# Minibinder mutations against a winged helix-turn-helix protein

The target was a winged helix-turn-helix domain-containing protein.

Target sequence: MAHFKRLNEKPMVKLILEHLKNGKSITSIEANALWRCRSLSRRICDIEKLGYKVARDNREDVTGQTYTRYSLVADPS

Starting binder sequence: MDYEKLINEVESLSQEEFDRESLKYIRILAREYRRLGKMDNLGAILIDAKENLSIEPFRIIIINIFIDLLASQ

The two are predicted to dock like this:
């Protein structure tokens, strides 16, 4: 299967995707702190456009504040 | 709160020392974010981050959040 889109060599998308491919998950706070990613949701969208499936684990604390933890879904089929 | 001092402290710890003391720093950051009206769930996020990351990437996260607080003064 050939690549249809070339990843940028400086790219936030590459750093995040490699992290997810290594079986690790990520939140917006972590991505900003690690790589100064200002919009993780946009980068996840870019990753999904490349054909990856991303799981979203929405967490809510007792105050009703929420955050999302993103991980890569292995497509078993 | 002297964020520059805390940054230097976290940078100076060995990996083993940081692992032992990591909850201290999580609590400090969580309390500061709550006090400043930034976010109430940072503590939960950072505890979760510690469980999902290697210790050195986690240390970088802690340091960089302190740097963000320092820059916002």
């Amino acid at each position: 299967m050939a690549h249809f889109k070339r990843l940028n060599e400086k790219p936030m998308v590459k750093l995040i995707l490699e992290h997810l491919k290594n079986g690790k998950s990520i939140t917006s706070i972590e991505a900003n702190a690690l790589w100064r990613c200002r919009s993780l949701s946009r980068r996840i969208c870019d990753i999904e456009k490349l054909g990856y499936k991303v799981a979203r684990d929405n967490r809510e604390d007792v105050t009703g504040q929420t955050y999302t933890r993103y991980s890569l879904v292995a497509d078993p089929s | 709160m002297d964020y520059e001092k805390l940054i230097n402290e976290v940078e100076s710890l060995s990996q083993e020392e940081f692992d032992r003391e990591s909850l201290k720093y999580i609590r400090i950051l969580a309390r500061e974010y709550r006090r400043l009206g930034k976010m109430d769930n940072l503590g939960a996020i950072l505890i979760d981050a510690k469980e999902n990351l290697s210790i050195e990437p986690f240390r970088i996260i802690i340091i960089n959040i302190f740097i963000d607080l320092l820059a916002s003064q």

All structures and effects on binding described here were computed by a prediction model, and none was measured in the laboratory.

## The loop facing target Gln65 and the helices that follow

With Asn41→Gly/Leu42→Ala, the binder was predicted to bind less tightly than the starting design, which remained the baseline. In the binder, loop residue Asn41 had rested against target Asp61 and Gln65, while Leu42, in helix 3, had grazed target Ile29. The candidate could not be placed reliably on the target. Trimming both side chains may have removed packing and loosened the loop.

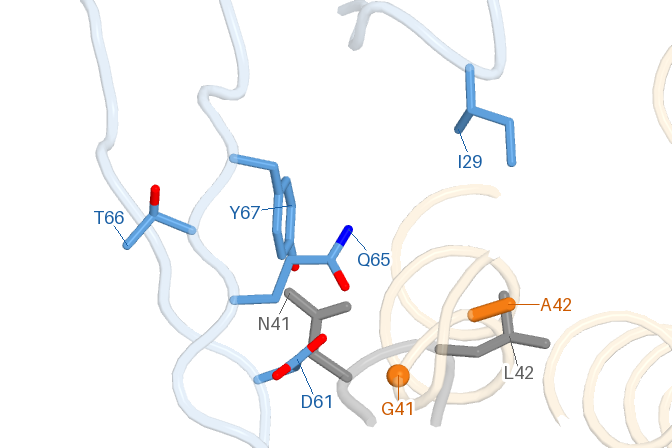
Asn41→Gly/Leu42→Ala near target Ile29, Asp61 and Gln65, with old side chains in gray, new ones in orange and target residues in blue. In every panel, a dashed line is a polar contact in that particular model; the discussion ignores those that don't recur across predictions.

The Asp40→Gly candidate showed essentially unchanged predicted binding and was not kept. This loop position lost its side-chain hydrogen bond and packing with target Gln65 but retained the backbone hydrogen bond, and binder Asn41 gained a hydrogen bond to the backbone of target Thr66. The aspartate side chain therefore seemed dispensable.

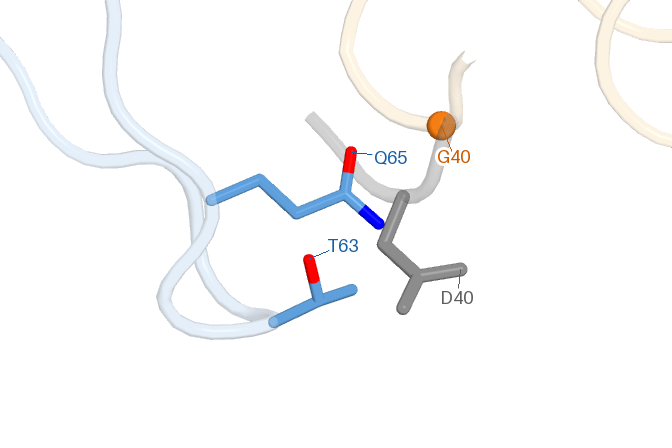
Asp40→Gly with target Thr63 and Gln65.

As a variant of the baseline, Met39→Ile/Asn64→Asp was computed to be about equally effective and was set aside. Binder loop position 39 exchanged packing against target Ile29 for a glancing contact with target Gln65. In helix 4, Asn64 had lain against target Ala33 and hydrogen-bonded to its backbone. Aspartate, lacking the amide donor, formed a salt bridge with target Arg36 instead, which may have offset the losses.

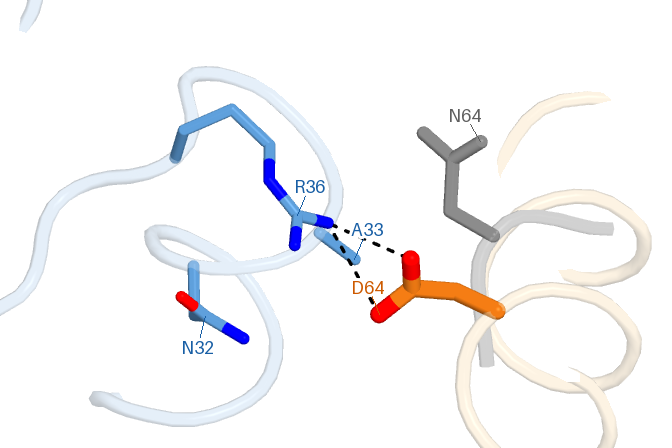
Asn64→Asp with target Asn32, Ala33 and Arg36.

Against the target, Ile45→Leu/Ala49→Trp was predicted to perform far worse than the baseline. Both positions lie in binder helix 3, where Ile45 had nestled against target Ile29 and Tyr67, and Ala49 against target Glu30. No dependable arrangement of the complex emerged. An indole ring probably could not fit where a methyl group had sat, although the altered branching at position 45 may also have contributed.

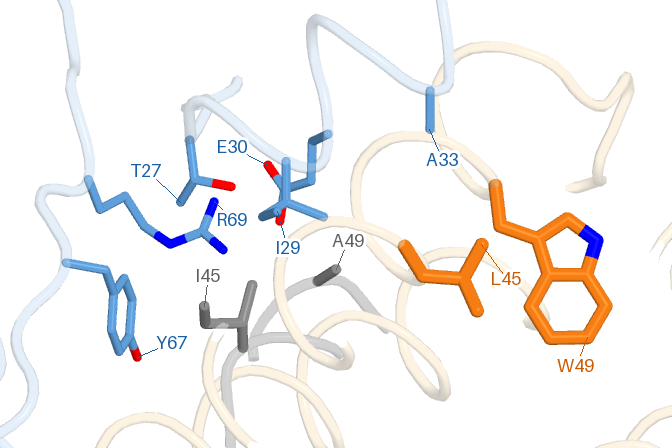
Ile45→Leu/Ala49→Trp laid onto the earlier design's pose, with target Ile29, Glu30, Tyr67 and Arg69.

The Leu42→Ile/Ile61→Gln candidate looked like a worse binder than the baseline in the model, and its position on the target was uncertain. Binder Leu42 had been marginal to the interface, whereas Ile61, in helix 4, had contacted target Glu30, Ala33 and Leu34. Burying a polar amide against this largely nonpolar patch was the more likely cost, though the mutations were not separated.

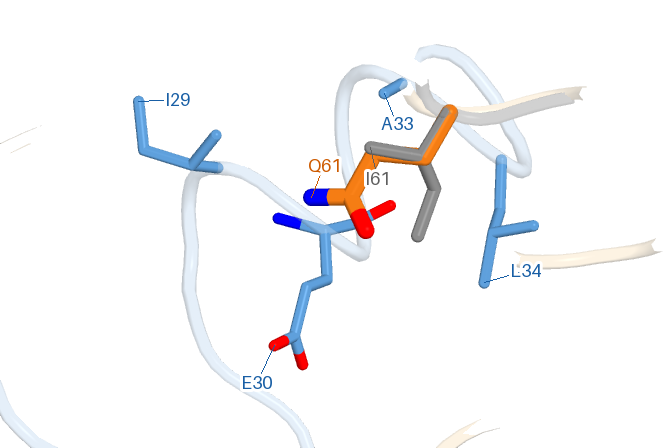
Ile61→Gln laid onto the earlier design's pose, with target Glu30, Ala33 and Leu34.

For Asn64→Phe, the model suggested a worse binder than the baseline. A phenyl ring cannot replace the hydrogen bond from this helix 4 position to the backbone of target Ala33, and no well-defined binding mode was found. Since aspartate had been tolerated, the site seemed to suit a compact polar residue better than a bulky hydrophobic one.

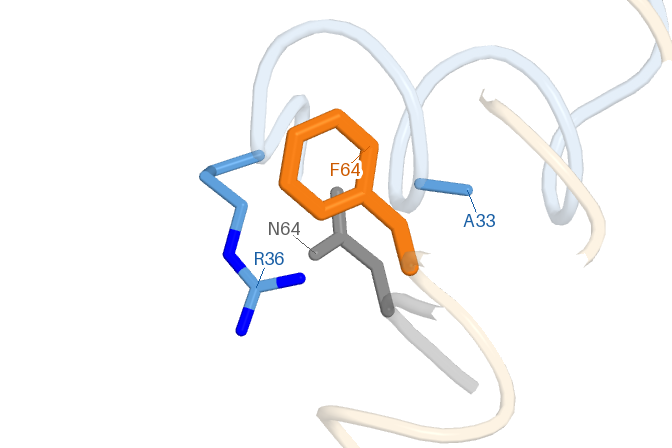
Asn64→Phe with target Ala33 and Arg36.

With Asn41→His/Phe58→Ala, the binder was predicted to bind about as tightly as before, and the starting design remained the baseline. In the loop, His41 hydrogen-bonded to target Asp61 and Gln65 and leaned on target Tyr67. Binder Asp40, Asp48 and Asn52 meanwhile lost hydrogen bonds to target Gln65, Tyr67 and Ser25, respectively, suggesting that gains and losses cancelled. Position 58, in helix 4, made no persistent target contact in either form.

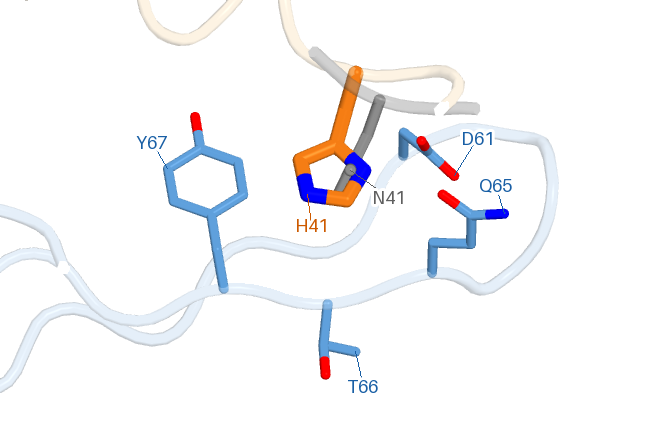
Asn41→His with target Asp61, Gln65, Thr66 and Tyr67.

## The surface around target Lys24 and Glu30, and the periphery

The Pro57→Glu/Ile67→Val candidate showed better predicted binding and became the baseline. In binder helix 4, Pro57 had only brushed target Leu34, whereas the longer, negatively charged glutamate lay against target Lys24 and formed a salt bridge with it. Binder Leu53 also gained contact with target Glu30, while binder Asp40 lost its backbone hydrogen bond to target Gln65. Position 67 had no consistent target contact, making Glu57 the more plausible, though unproven, contributor.

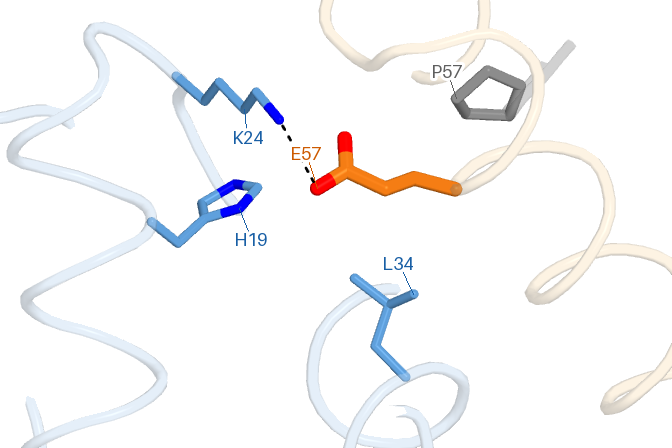
Pro57→Glu with target His19, Lys24 and Leu34.

As a variant of this baseline, Ala30→Gly/Ala49→Ser was computed to be a stronger binder, and both mutations were carried forward. Ser49, in helix 3, preserved the packing against target Glu30 and added a hydrogen bond to it, as suits a small hydroxyl group beside a carboxylate. Binder Asn41 also gained a hydrogen bond to target Asp61. Binder position 30, in helix 2, did not steadily engage the target, but an indirect effect could not be excluded.

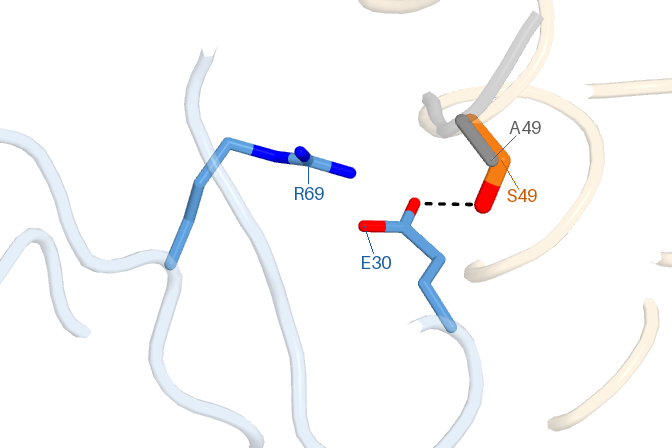
Ala49→Ser with target Glu30 and Arg69.

Against the target, Leu42→Ala/Glu57→Phe was predicted to perform worse than the baseline. Binder Phe57 settled against target His19 and Leu34 at the expense of the salt bridge to target Lys24, while position 42 still only skimmed target Ile29. Elsewhere, binder Tyr33 and Leu46 replaced Met39 against target Ile29, and binder Asp48 lost its hydrogen bond to target Tyr67. The new nonpolar contacts apparently did not make up for those lost.

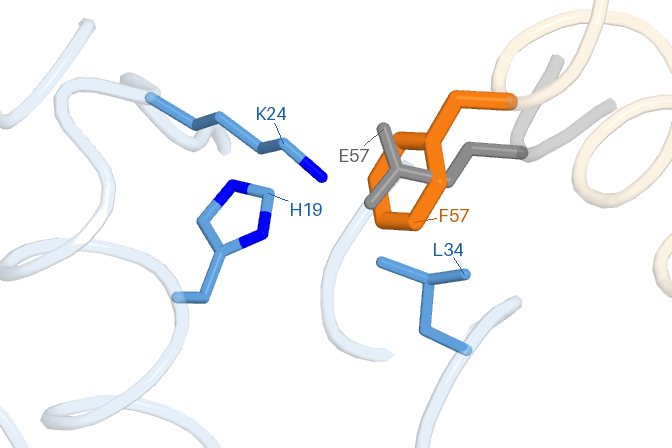
Glu57→Phe with target His19, Lys24 and Leu34.

The Asn41→His/Ser49→Ala candidate looked neither better nor worse than the baseline in the model and was not adopted. Binder Ala49 still touched target Glu30 but could not hydrogen-bond to it. His41 traded the loop's hydrogen bond to target Asp61 for bonds to target Gln65 and the Thr66 backbone. Either histidine compensated for the missing hydroxyl, or the serine hydrogen bond was worth little on its own.

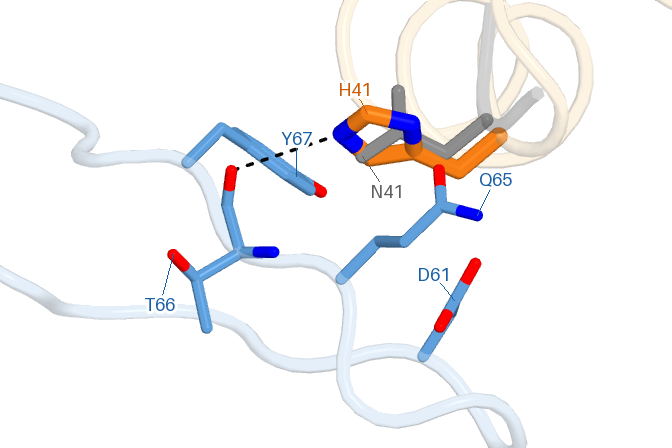
Asn41→His with target Asp61, Gln65 and Thr66.

For Glu11→Lys, the model suggested a better binder, which became the baseline. Glu11, in binder helix 1, had made marginal contact with target Lys5, and the new lysine had no lasting target partner. Binder Glu57 gained packing against target Leu34, but the contacts did not readily explain the improvement.

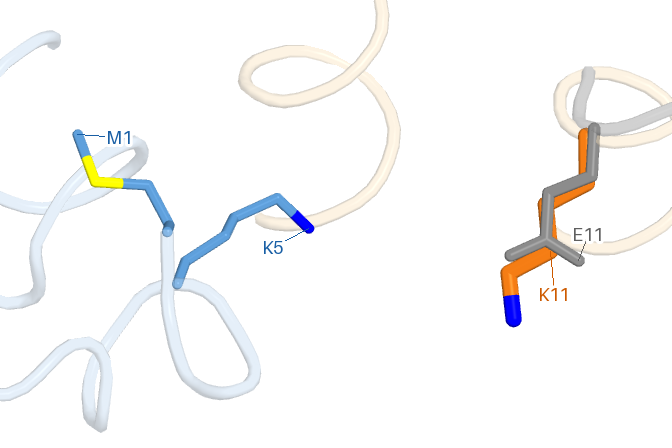
Glu11→Lys with target Met1 and Lys5.

## Helix 4 opposite target Ala33 and Leu34

With Glu57→Val/Ile65→Val, the binder was predicted to bind less tightly than the baseline. Val57 kept contact with target Leu34 but, being short and uncharged, lost the salt bridge to target Lys24. Binder position 65, previously in light contact with target Ile29 and Ala33, now grazed only the latter, and binder Asp68 gained a hydrogen bond to target Asn32. Like the phenylalanine candidate, this pointed to the value of an acid at position 57, although each carried a second mutation.

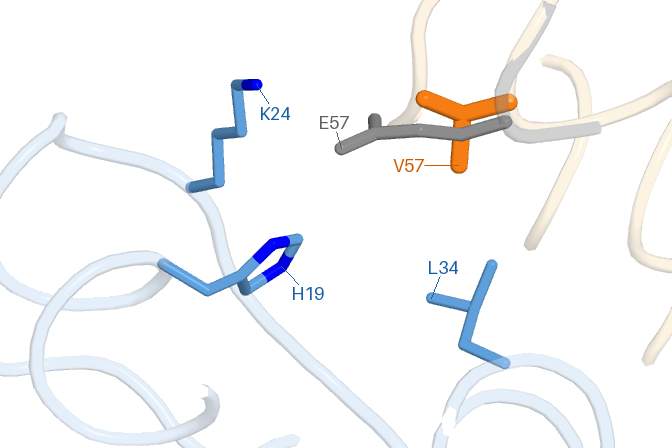
Glu57→Val with target His19, Lys24 and Leu34.

The Ile61→Met candidate showed much poorer predicted binding. Methionine still met target Glu30 and Ala33 but shifted from target Leu34 to Ile29, and binder Glu57 lost its packing against target Lys24 and Leu34. New hydrogen bonds from binder Asn52 to target Glu30, Arg69 and the Ser25 backbone did not rescue it. This single mutation suggested that hydrophobicity alone was insufficient and that the compact, β-branched shape of isoleucine mattered.

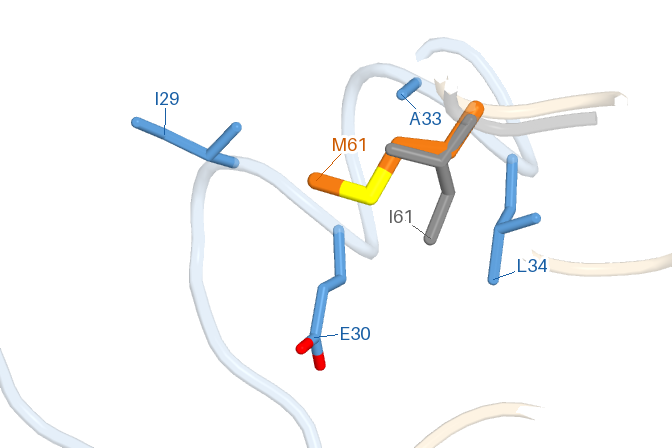
Ile61→Met with target Ile29, Glu30, Ala33 and Leu34.

## The target strand bearing Arg69 and the adjoining helix

As a variant of the baseline, Ile47→Arg/Asp48→Ser was computed to be a stronger binder and replaced it. In helix 3, Asp48 had formed salt bridges with target Arg59 and Arg69 and a hydrogen bond with target Tyr67. Ser48 simply hydrogen-bonded to target Arg69, while binder Asp40 regained its backbone hydrogen bond to target Gln65. Position 47 had no stable target contact before or after. The smaller serine may have let the loop seat better, but neither mutation was tested alone.

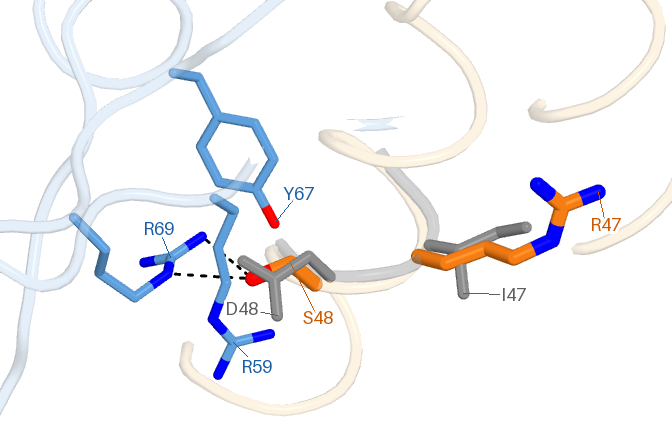
Ile47→Arg/Asp48→Ser with target Arg59, Tyr67 and Arg69.

Against the target, Ser49→Asp/Ile60→Leu was predicted to perform far worse than the new baseline. Binder Asp49 formed salt bridges with target Arg59 and Arg69, but placed a negative charge beside target Glu30, where serine had offered a hydrogen bond. In helix 4, Leu60 retained little of isoleucine's contact with target Leu34, and binder Asp40 and Asn41 lost their backbone hydrogen bonds to target Gln65. Charge repulsion was a plausible cause, perhaps compounded by looser packing.

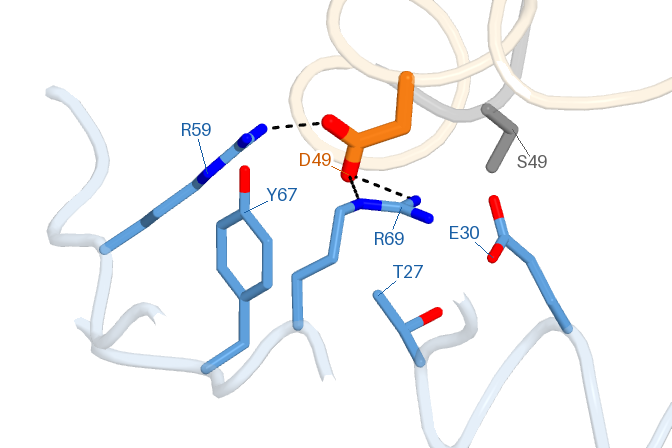
Ser49→Asp with target Glu30, Arg59 and Arg69.

The Asp40→Ile candidate looked like a far worse binder than the baseline in the model. Ile40 abandoned target Gln65 for target Ile29, which binder Met39 no longer contacted. Binder Asn41 lost its backbone hydrogen bond to target Gln65 and, together with Ala44, replaced binder Ile45 against target Tyr67. Because glycine had been tolerated earlier, the likely problem was a branched hydrophobic side chain pulling the loop out of register, more than the loss of charge.

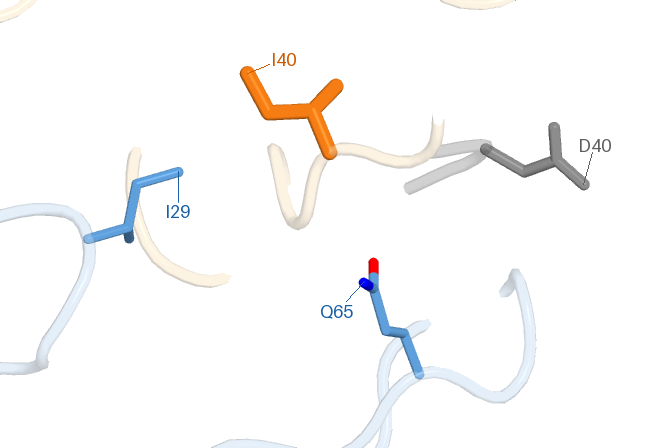
Asp40→Ile with target Ile29 and Gln65, the old binder laid onto the new pose.

For Ile61→Leu/Val67→Ala, the model suggested a far worse binder than the baseline. In helix 4, Leu61 kept contact with target Glu30 but lost target Ala33 and Leu34, and Ala67 gave up a faint contact with target Arg36. Binder Asn52 and Leu53 also lost their packing against target Arg69 and Glu30, respectively. The result agreed with a shape requirement at position 61, although Ala67 may have shared responsibility.

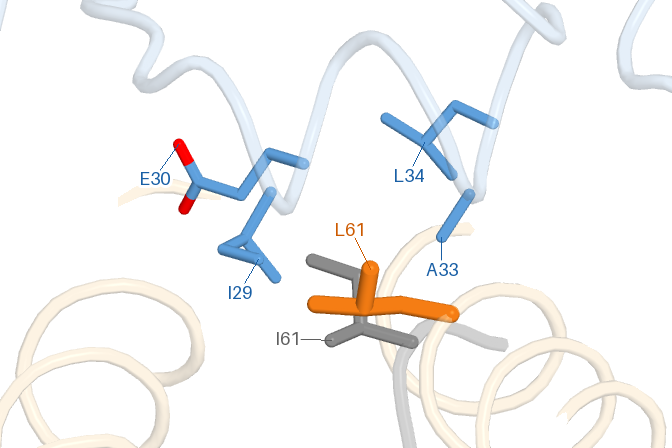
Ile61→Leu with target Glu30, Ala33 and Leu34.

## The interface as a whole

The best design carried Glu11→Lys/Ala30→Gly/Ile47→Arg/Asp48→Ser/Ala49→Ser/Pro57→Glu/Ile67→Val. It was predicted to bind far better than the starting design, with a confidently modelled interface.

Final binder sequence: MDYEKLINEVKSLSQEEFDRESLKYIRILGREYRRLGKMDNLGAILRSSKENLSIEEFRIIIINIFVDLLASQ

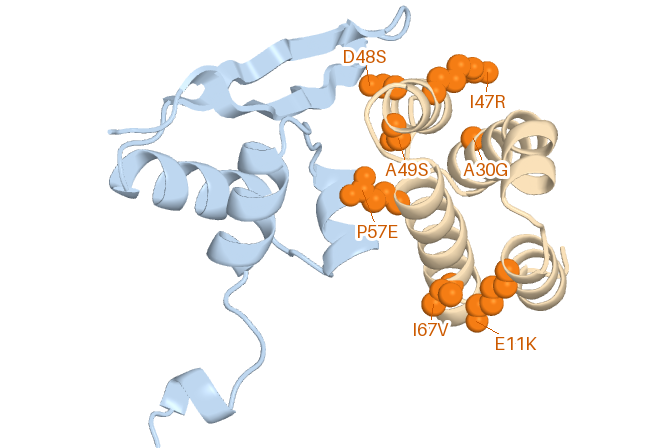
The final complex, with the target in pale blue, the binder in pale orange and side chains that differ from the start as orange spheres.

The predictions favored a closely fitted nonpolar center, with binder Ile61 against target Glu30, Ala33 and Leu34, binder Ile60 against target Leu34, and binder Ile45 against target Ile29 and Tyr67, beside binder Met39. The evidence for isoleucine was strongest at position 61, where every candidate with a replacement fared worse, even with methionine or leucine.

Around this center, the predictions favored glutamate at binder position 57 to pair with target Lys24, serine at 48 facing target Arg69, and a small residue, serine or alanine, at 49 beside target Glu30. These preferences were inferred from paired mutations. Binder position 64 suited a compact polar residue near target Ala33, and binder Asp68, which was never varied, formed a salt bridge with target Arg36. The binder loop held target Gln65 through its backbone, tolerating aspartate or glycine at 40 and asparagine or histidine at 41. Lysine was preferred to glutamate at binder position 11 without an evident target partner.

The predictions disfavored bulky hydrophobic residues at binder positions 40 and 64, as well as candidates with a nonpolar replacement for Glu57, a large or acidic residue at 49, or positions 41 and 42 trimmed together. Extra salt bridges and hydrogen bonds did not ensure better predicted binding when the surrounding fit was disturbed.